The target was a DUF86 domain-containing protein from an Actinomycetota bacterium, possibly a single domain of a longer chain. Its site was mostly helical, with contributions from two loops, and mixed hydrophobic, polar and acidic side chains. The binder was a 115-residue nanobody, numbered sequentially rather than by an antibody scheme. All structures and binding effects described here were computed, not measured.

Target sequence: MIRSDEQRVADILEFADKLERYVLKGYDEFCSEFGTGLAVERLLELIGEATSHLSDEYKQSIPEIPWKEIAGMRTLLAHAYHRIDFAIVWTTATTSVPELARYIRAK

Starting nanobody: EVQLVESGGGLVQTGDSLRLSCAASGSTFSRSHSAWFRQAPGKQRELVARVRSDGSTEYADFAKVRFTISRDTAKQTVYLQMSSLRPEDTAVYYCAVIRLFLFYWGQGTQVTVSS

The two are predicted to dock like this:
């Protein structure tokens, strides 16, 4: 059975809400606490995965969102042989994800 | 595609001021966030300051008092005004423009602060 776009959007918004809780702890904790960094990275991967399953019709309804880049984030995070840049991950989590959630909620 | 070119770096003395500029081409400033990052030798890149699309700003603790980020949308340029510079501010400073999950980076400009 194929999950609906509504179910996938609900997942994305849930992951965005959870991500917000981890970033409230601050950048220093994100960089130094192993569990926090892993949780943030995993939540970003899950958002990318849910995005990859959205229908083309849904994606076309909000063309401002770079859907391909969001879906590719899972690959970027999963395949980094070298340490992922904490500043990029932090900026994505604290800027890009909240903006994505705002676009989705306004729809 | 957006291309970013930083300028304004150089060698300065402790206590001096510098203004970094970052010129963007291939306009995406509308709905974009702008940021300055820096990377000192042997250290990880760190956020210095960010200006969001709504005009709100965020600063790293080391930057809150001494640095000001701003941008001129008409010129597609982001600025970092740095004052009271210290040797620990020595780093390559990178401009970034962020639209959702798209990151555009400059080549970096060197800032060196001597005693």
């Amino acid at each position: 059975m194929i999950r609906s776009d509504e179910q996938r959007v609900a997942d994305i918004l849930e992951f965005a809400d959870k991500l917000e809780r981890y970033v409230l702890k601050g950048y220093d904790e994100f960089c130094s606490e192993f569990g926090t960094g892993l949780a943030v990275e995993r939540l970003l991967e899950l958002i990318g995965e849910a995005t990859s399953h959205l229908s083309d019709e849904y994606k076309q309804s909000i063309p401002e969102i770079p859907w391909k880049e969001i879906a590719g984030m899972r690959t970027l995070l999963a395949h980094a042989y070298h340490r992922i840049d904490f500043a990029i991950v932090w900026t994505t989590a604290t800027t890009s994800v909240p903006e994505l959630a705002r676009y989705i909620r306004a729809k | 595609e957006v291309q970013l070119v930083e300028s304004g770096g150089g060698l300065v003395q402790t206590g001096d001021s510098l203004r970094l500029s970052c010129a963007a081409s291939g306009s995406t400033f509308s709905r974009s966030h702008s940021a300055w990052f820096r990377q000192a030798p042997g250290k990880q890149r760190e956020l210095v300051a960010r200006v969001r699309s709504d005009g709100s700003t965020e600063y790293a603790d080391f930057a809150k008092v001494r640095f000001t980020i701003s941008r001129d949308t008409a010129k597609q340029t982001v600025y970092l005004q740095m004052s009271s510079l210290r040797p620990e501010d020595t780093a390559v400073y990178y401009c970034a423009v962020i639209r959702l999950f798209l990151f555009y980076w400059g080549q970096g400009t060197q800032v060196t602060v001597s005693s």

Each candidate was made from the best design so far, the parent, and compared with it.

## Candidate 1: R99→K and L102→K

Both replacements fell in CDR3, where R99 grazed target E64 and Y103, and L102 lay against target P66 and E69. The pair was predicted to improve binding and was carried forward. K99 made no steady contact, while K102 packed against E69 and formed a salt bridge with it. That charge pairing was the likeliest source of the gain, although neither replacement was tested alone.

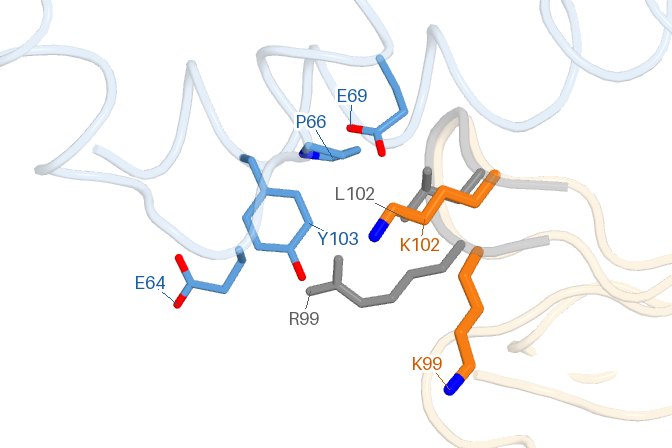
R99→K and L102→K near target E64, P66, E69 and Y103, with old side chains gray, new ones orange and target residues blue. Only one of the repeated predictions is pictured each time, with dashes for its possible hydrogen bonds; the text goes by what most predictions agree on, which may be fewer bonds.

## Candidate 2: L100→F and F101→R

Binder L100 touched target I65, P66, E99 and Y103, with a backbone hydrogen bond to S96. Binder F101 nestled among target I70, M73, T92, S96, V97 and L100. Predicted affinity fell sharply, and no reliable pose emerged. A charge in that largely hydrophobic pocket was a plausible cause, but the bulkier residue at 100 may also have contributed.

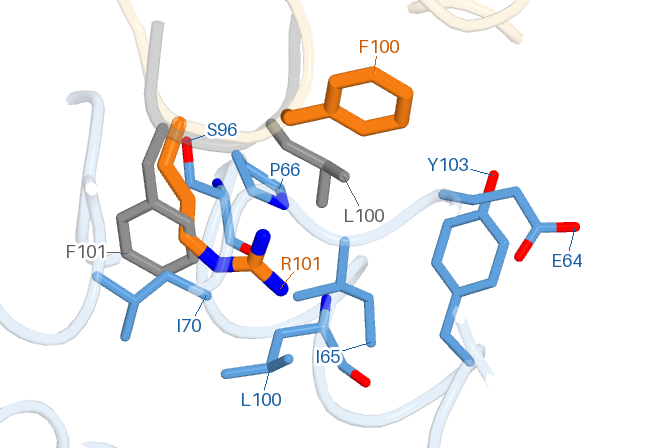
L100→F and F101→R, overlaid on the parent's pose, near target I65, P66, I70, S96 and Y103.

## Candidate 3: S34→M

S34, in CDR1, had no persistent contact with the target. The replacement likely left complex formation about unchanged and was not kept. Methionine made no steady contact either, although binder Q44 gained a hydrogen bond to the backbone of target I84.

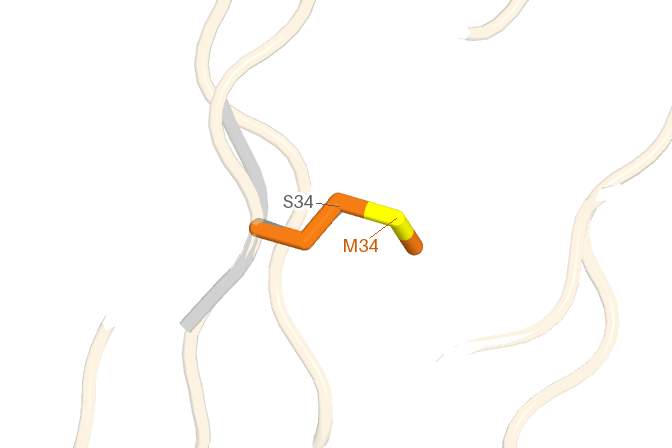
S34→M, with no target residue close enough to be drawn.

## Candidate 4: F101→P

Here the ring that sat among target I70, M73 and V97 gave way to proline. The modelled binder was far inferior to the parent and could not be placed with confidence. Proline probably left the pocket unfilled and may also have distorted CDR3.

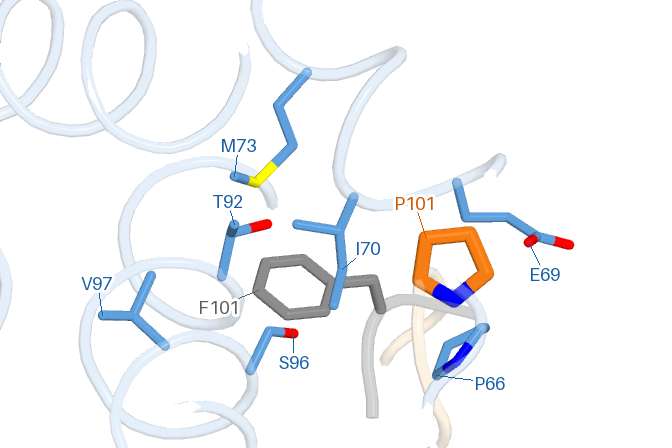
F101→P beside target I70, M73, T92, S96 and V97.

## Candidate 5: F103→L

Binder F103, in CDR3, rested on target I88 and T91. Predicted affinity was reduced. Leucine still touched both, but binder R50 lost its hydrogen bond to target T95, and binder K102 its salt bridge to E69. The smaller side chain perhaps let the nanobody settle differently, disturbing contacts elsewhere.

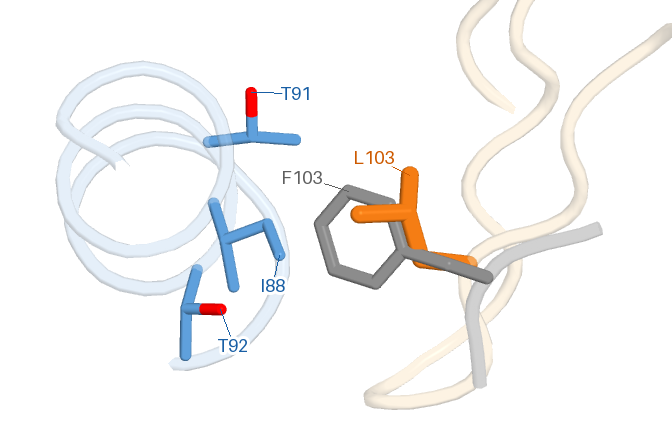
F103→L beside target I88, T91 and T92.

## Candidate 6: F101→L

This replacement put an aliphatic side chain where phenylalanine had met target I70, M73 and their neighbors. It was predicted to strongly disfavor complex formation, and the pose became uncertain. Hydrophobicity alone seemed insufficient, suggesting that the ring's size and flat shape mattered.

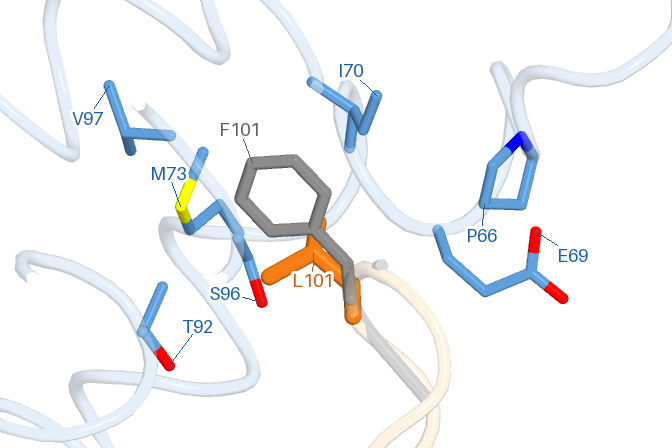
F101→L among target I70, M73, T92 and V97.

## Candidate 7: L100→N

Binder L100, lying across target I65, P66, E99 and Y103, was now changed on its own. The candidate was expected to bind far more weakly than the parent, and had no dependable pose. Asparagine is close to leucine in size, so its polar amide was presumably a poor match for this mostly nonpolar patch.

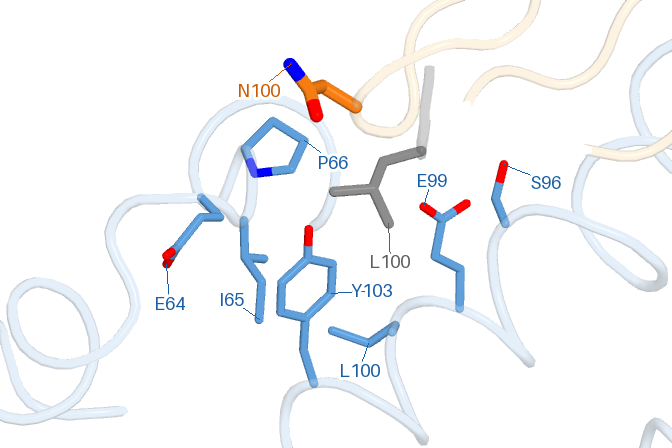
L100→N, overlaid on the parent's pose, near target I65, P66, E99 and Y103.

## Candidate 8: K102→A

Binder K102 packed against target E69 and paired with its charge. Computed affinity dropped, and the binder's placement was uncertain. Alanine offered neither the reach nor the charge of lysine, which probably explained the loss.

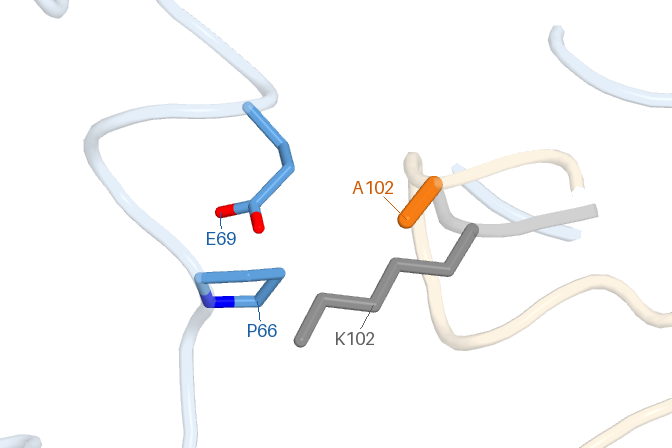
K102→A beside target P66 and E69.

## Candidate 9: K102→M and F103→L

These replacements altered both the binder's salt bridge to target E69 and its ring on target I88 and T91. Together they likely hindered complex formation severely, leaving no trustworthy pose. F103→L alone had cost less, so losing the lysine's charge plausibly added to the damage.

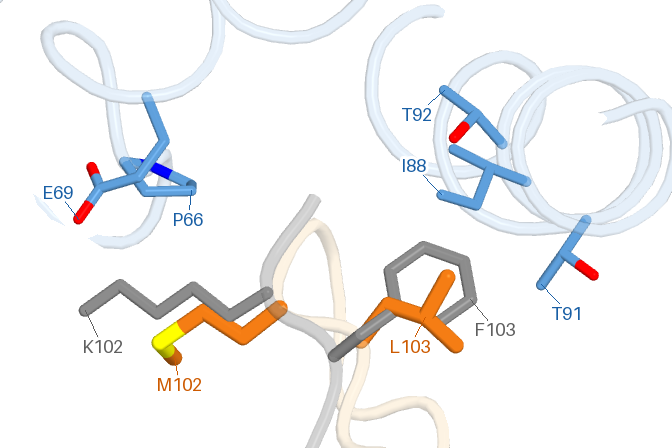
K102→M and F103→L near target P66, E69, I88 and T91.

## Candidate 10: F101→I

Isoleucine took the place of the ring in the pocket around target I70, M73 and V97. The model put this candidate far below the parent and found no convincing pose. Like leucine, isoleucine probably could not fill the space as phenylalanine had.

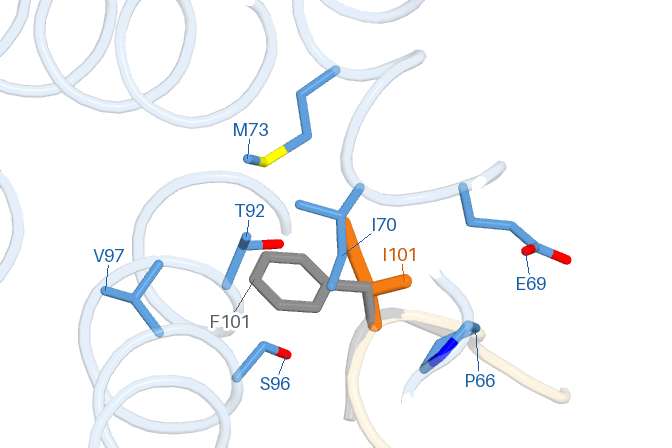
F101→I among target I70, M73, T92 and V97.

## Candidate 11: K102→N

The lysine paired with target E69 became a short, neutral amide. Predicted affinity declined, and the binding geometry was unresolved. Polarity alone apparently did not substitute for a long, positively charged side chain.

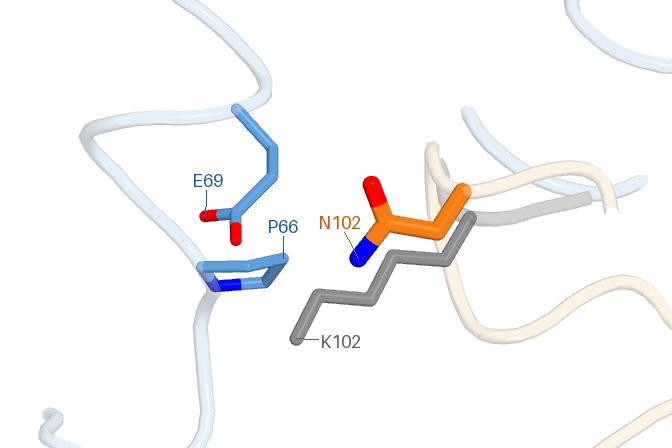
K102→N beside target P66 and E69.

## Candidate 12: E58→L

E58, in CDR2, only brushed target W90. The replacement was predicted to favor complex formation and became part of the parent. Leucine packed onto W90, binder F37 gained contacts with target I88 and T91, and binder L47 made a backbone hydrogen bond to target Y27. Binder R50 lost its hydrogen bonds to target T94 and T95, but a nonpolar partner for the indole, with the added framework contacts, seemed to outweigh that.

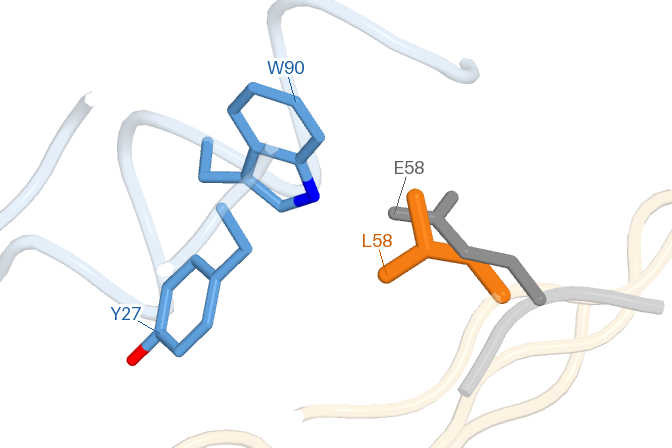
E58→L beside target Y27 and W90.

## Candidate 13: S34→M

Binder S34, still without a steady target contact, was replaced again in the new parent. This time the design was predicted to be far inferior. Methionine again made no lasting contact, but binder F37 lost its packing on target I88, A60 its packing on target Y27, and D61 its backbone hydrogen bond to target D28. An indirect effect on the framework was possible, though the contacts did not explain why the two parents responded so differently.

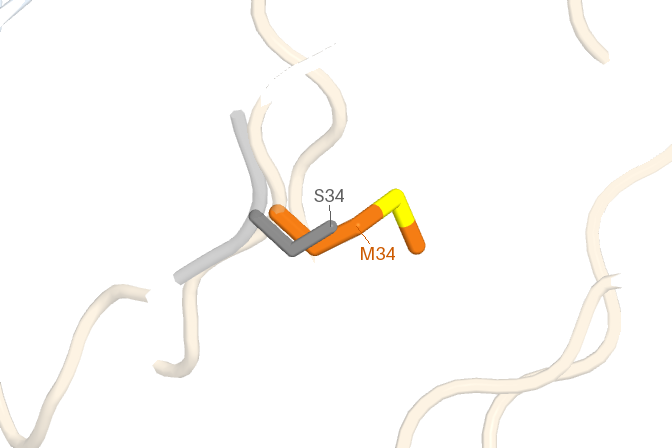
S34→M in the later parent, with no target residue near enough to be shown.

## Candidate 14: R50→Y and L58→W

In CDR2, R50 now only skimmed target T94 and T95, while L58 lay on target W90. Modelled affinity was essentially unchanged, so the parent stayed. Y50 hydrogen-bonded to T94 and packed on T95, and W58 reached both Y27 and W90. However, binder L47 and A60 lost their hold on target Y27, so gains and losses may have cancelled.

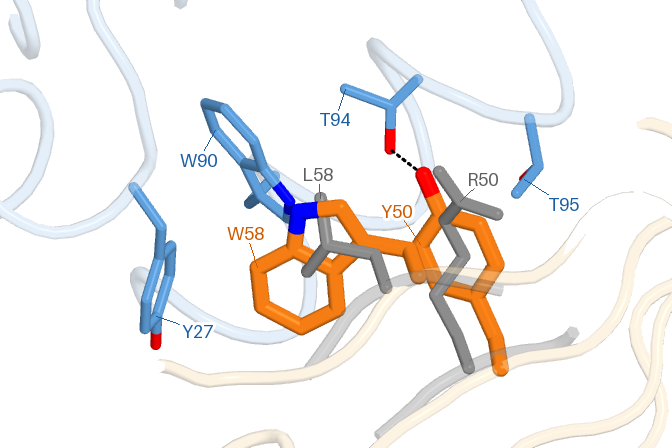
R50→Y and L58→W near target Y27, W90, T94 and T95.

## Candidate 15: F101→R

Binder F101 still occupied its pocket and now also made a backbone hydrogen bond to target S96. Arginine, introduced alone this time, was predicted to impair complex formation greatly, and gave no credible pose. Losing the ring and burying a charge would both be costly, and this replacement could by itself have accounted for candidate 2.

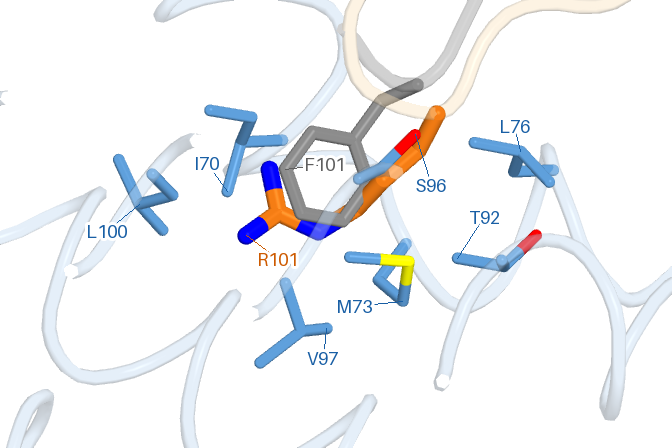
F101→R, overlaid on the parent's pose, near target I70, M73, S96, V97 and L100.

## Candidate 16: R52→D

R52, in CDR2, hydrogen-bonded to the backbone of target T94 and packed on T95. The replacement made the binder far superior to the parent in predicted binding, and was kept. Aspartate itself hardly touched T95, but binder R50 regained its hydrogen bond to T94 and packed on T95, while binder H33 added packing against target E99. Removing a bulky positive neighbor may have let R50 settle, although the contacts only partly explained so large a gain.

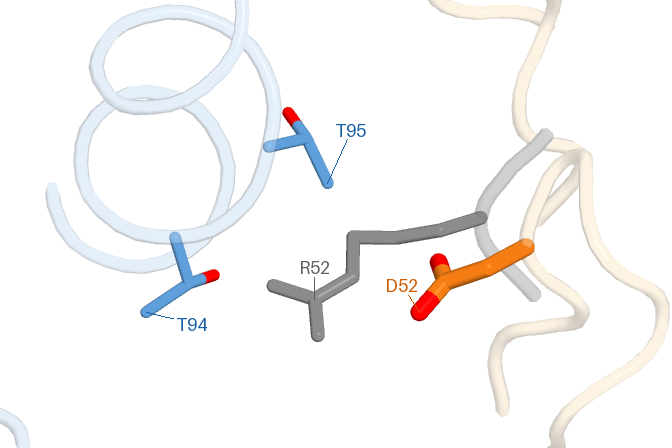
R52→D beside target T94 and T95.

## The final design

Candidate 16 was the best overall, carrying R52→D, E58→L, R99→K and L102→K. It was predicted to bind far better than the starting nanobody, with a confidently modelled interface.

Final sequence: EVQLVESGGGLVQTGDSLRLSCAASGSTFSRSHSAWFRQAPGKQRELVARVDSDGSTLYADFAKVRFTISRDTAKQTVYLQMSSLRPEDTAVYYCAVIKLFKFYWGQGTQVTVSS

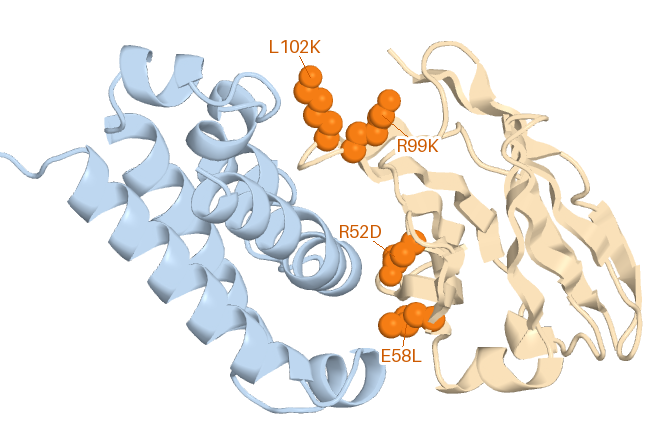
The final complex, with the target pale blue, the binder pale orange and the side chains that differ from the start as orange spheres.

## What the target wanted

The predictions favored a hydrophobic CDR3 core: phenylalanine at binder position 101 in the pocket around target I70, M73 and V97, leucine at 100 against target I65 and P66, and phenylalanine at 103 on target I88 and T91. Beside this core, they favored lysine at 102 to pair with target E69.

In CDR2, they preferred a nonpolar residue at 58 on target W90, and aspartate over arginine at 52, with binder R50 hydrogen-bonding to target T94. Binder H33 on target E99, and framework contacts with target Y27, D28, D85 and I88, supported the modelled interface, though the binder residues making them were never varied.

The predictions argued against smaller or charged residues at 101, a polar residue at 100, leucine at 103, short neutral residues at 102 and methionine at 34.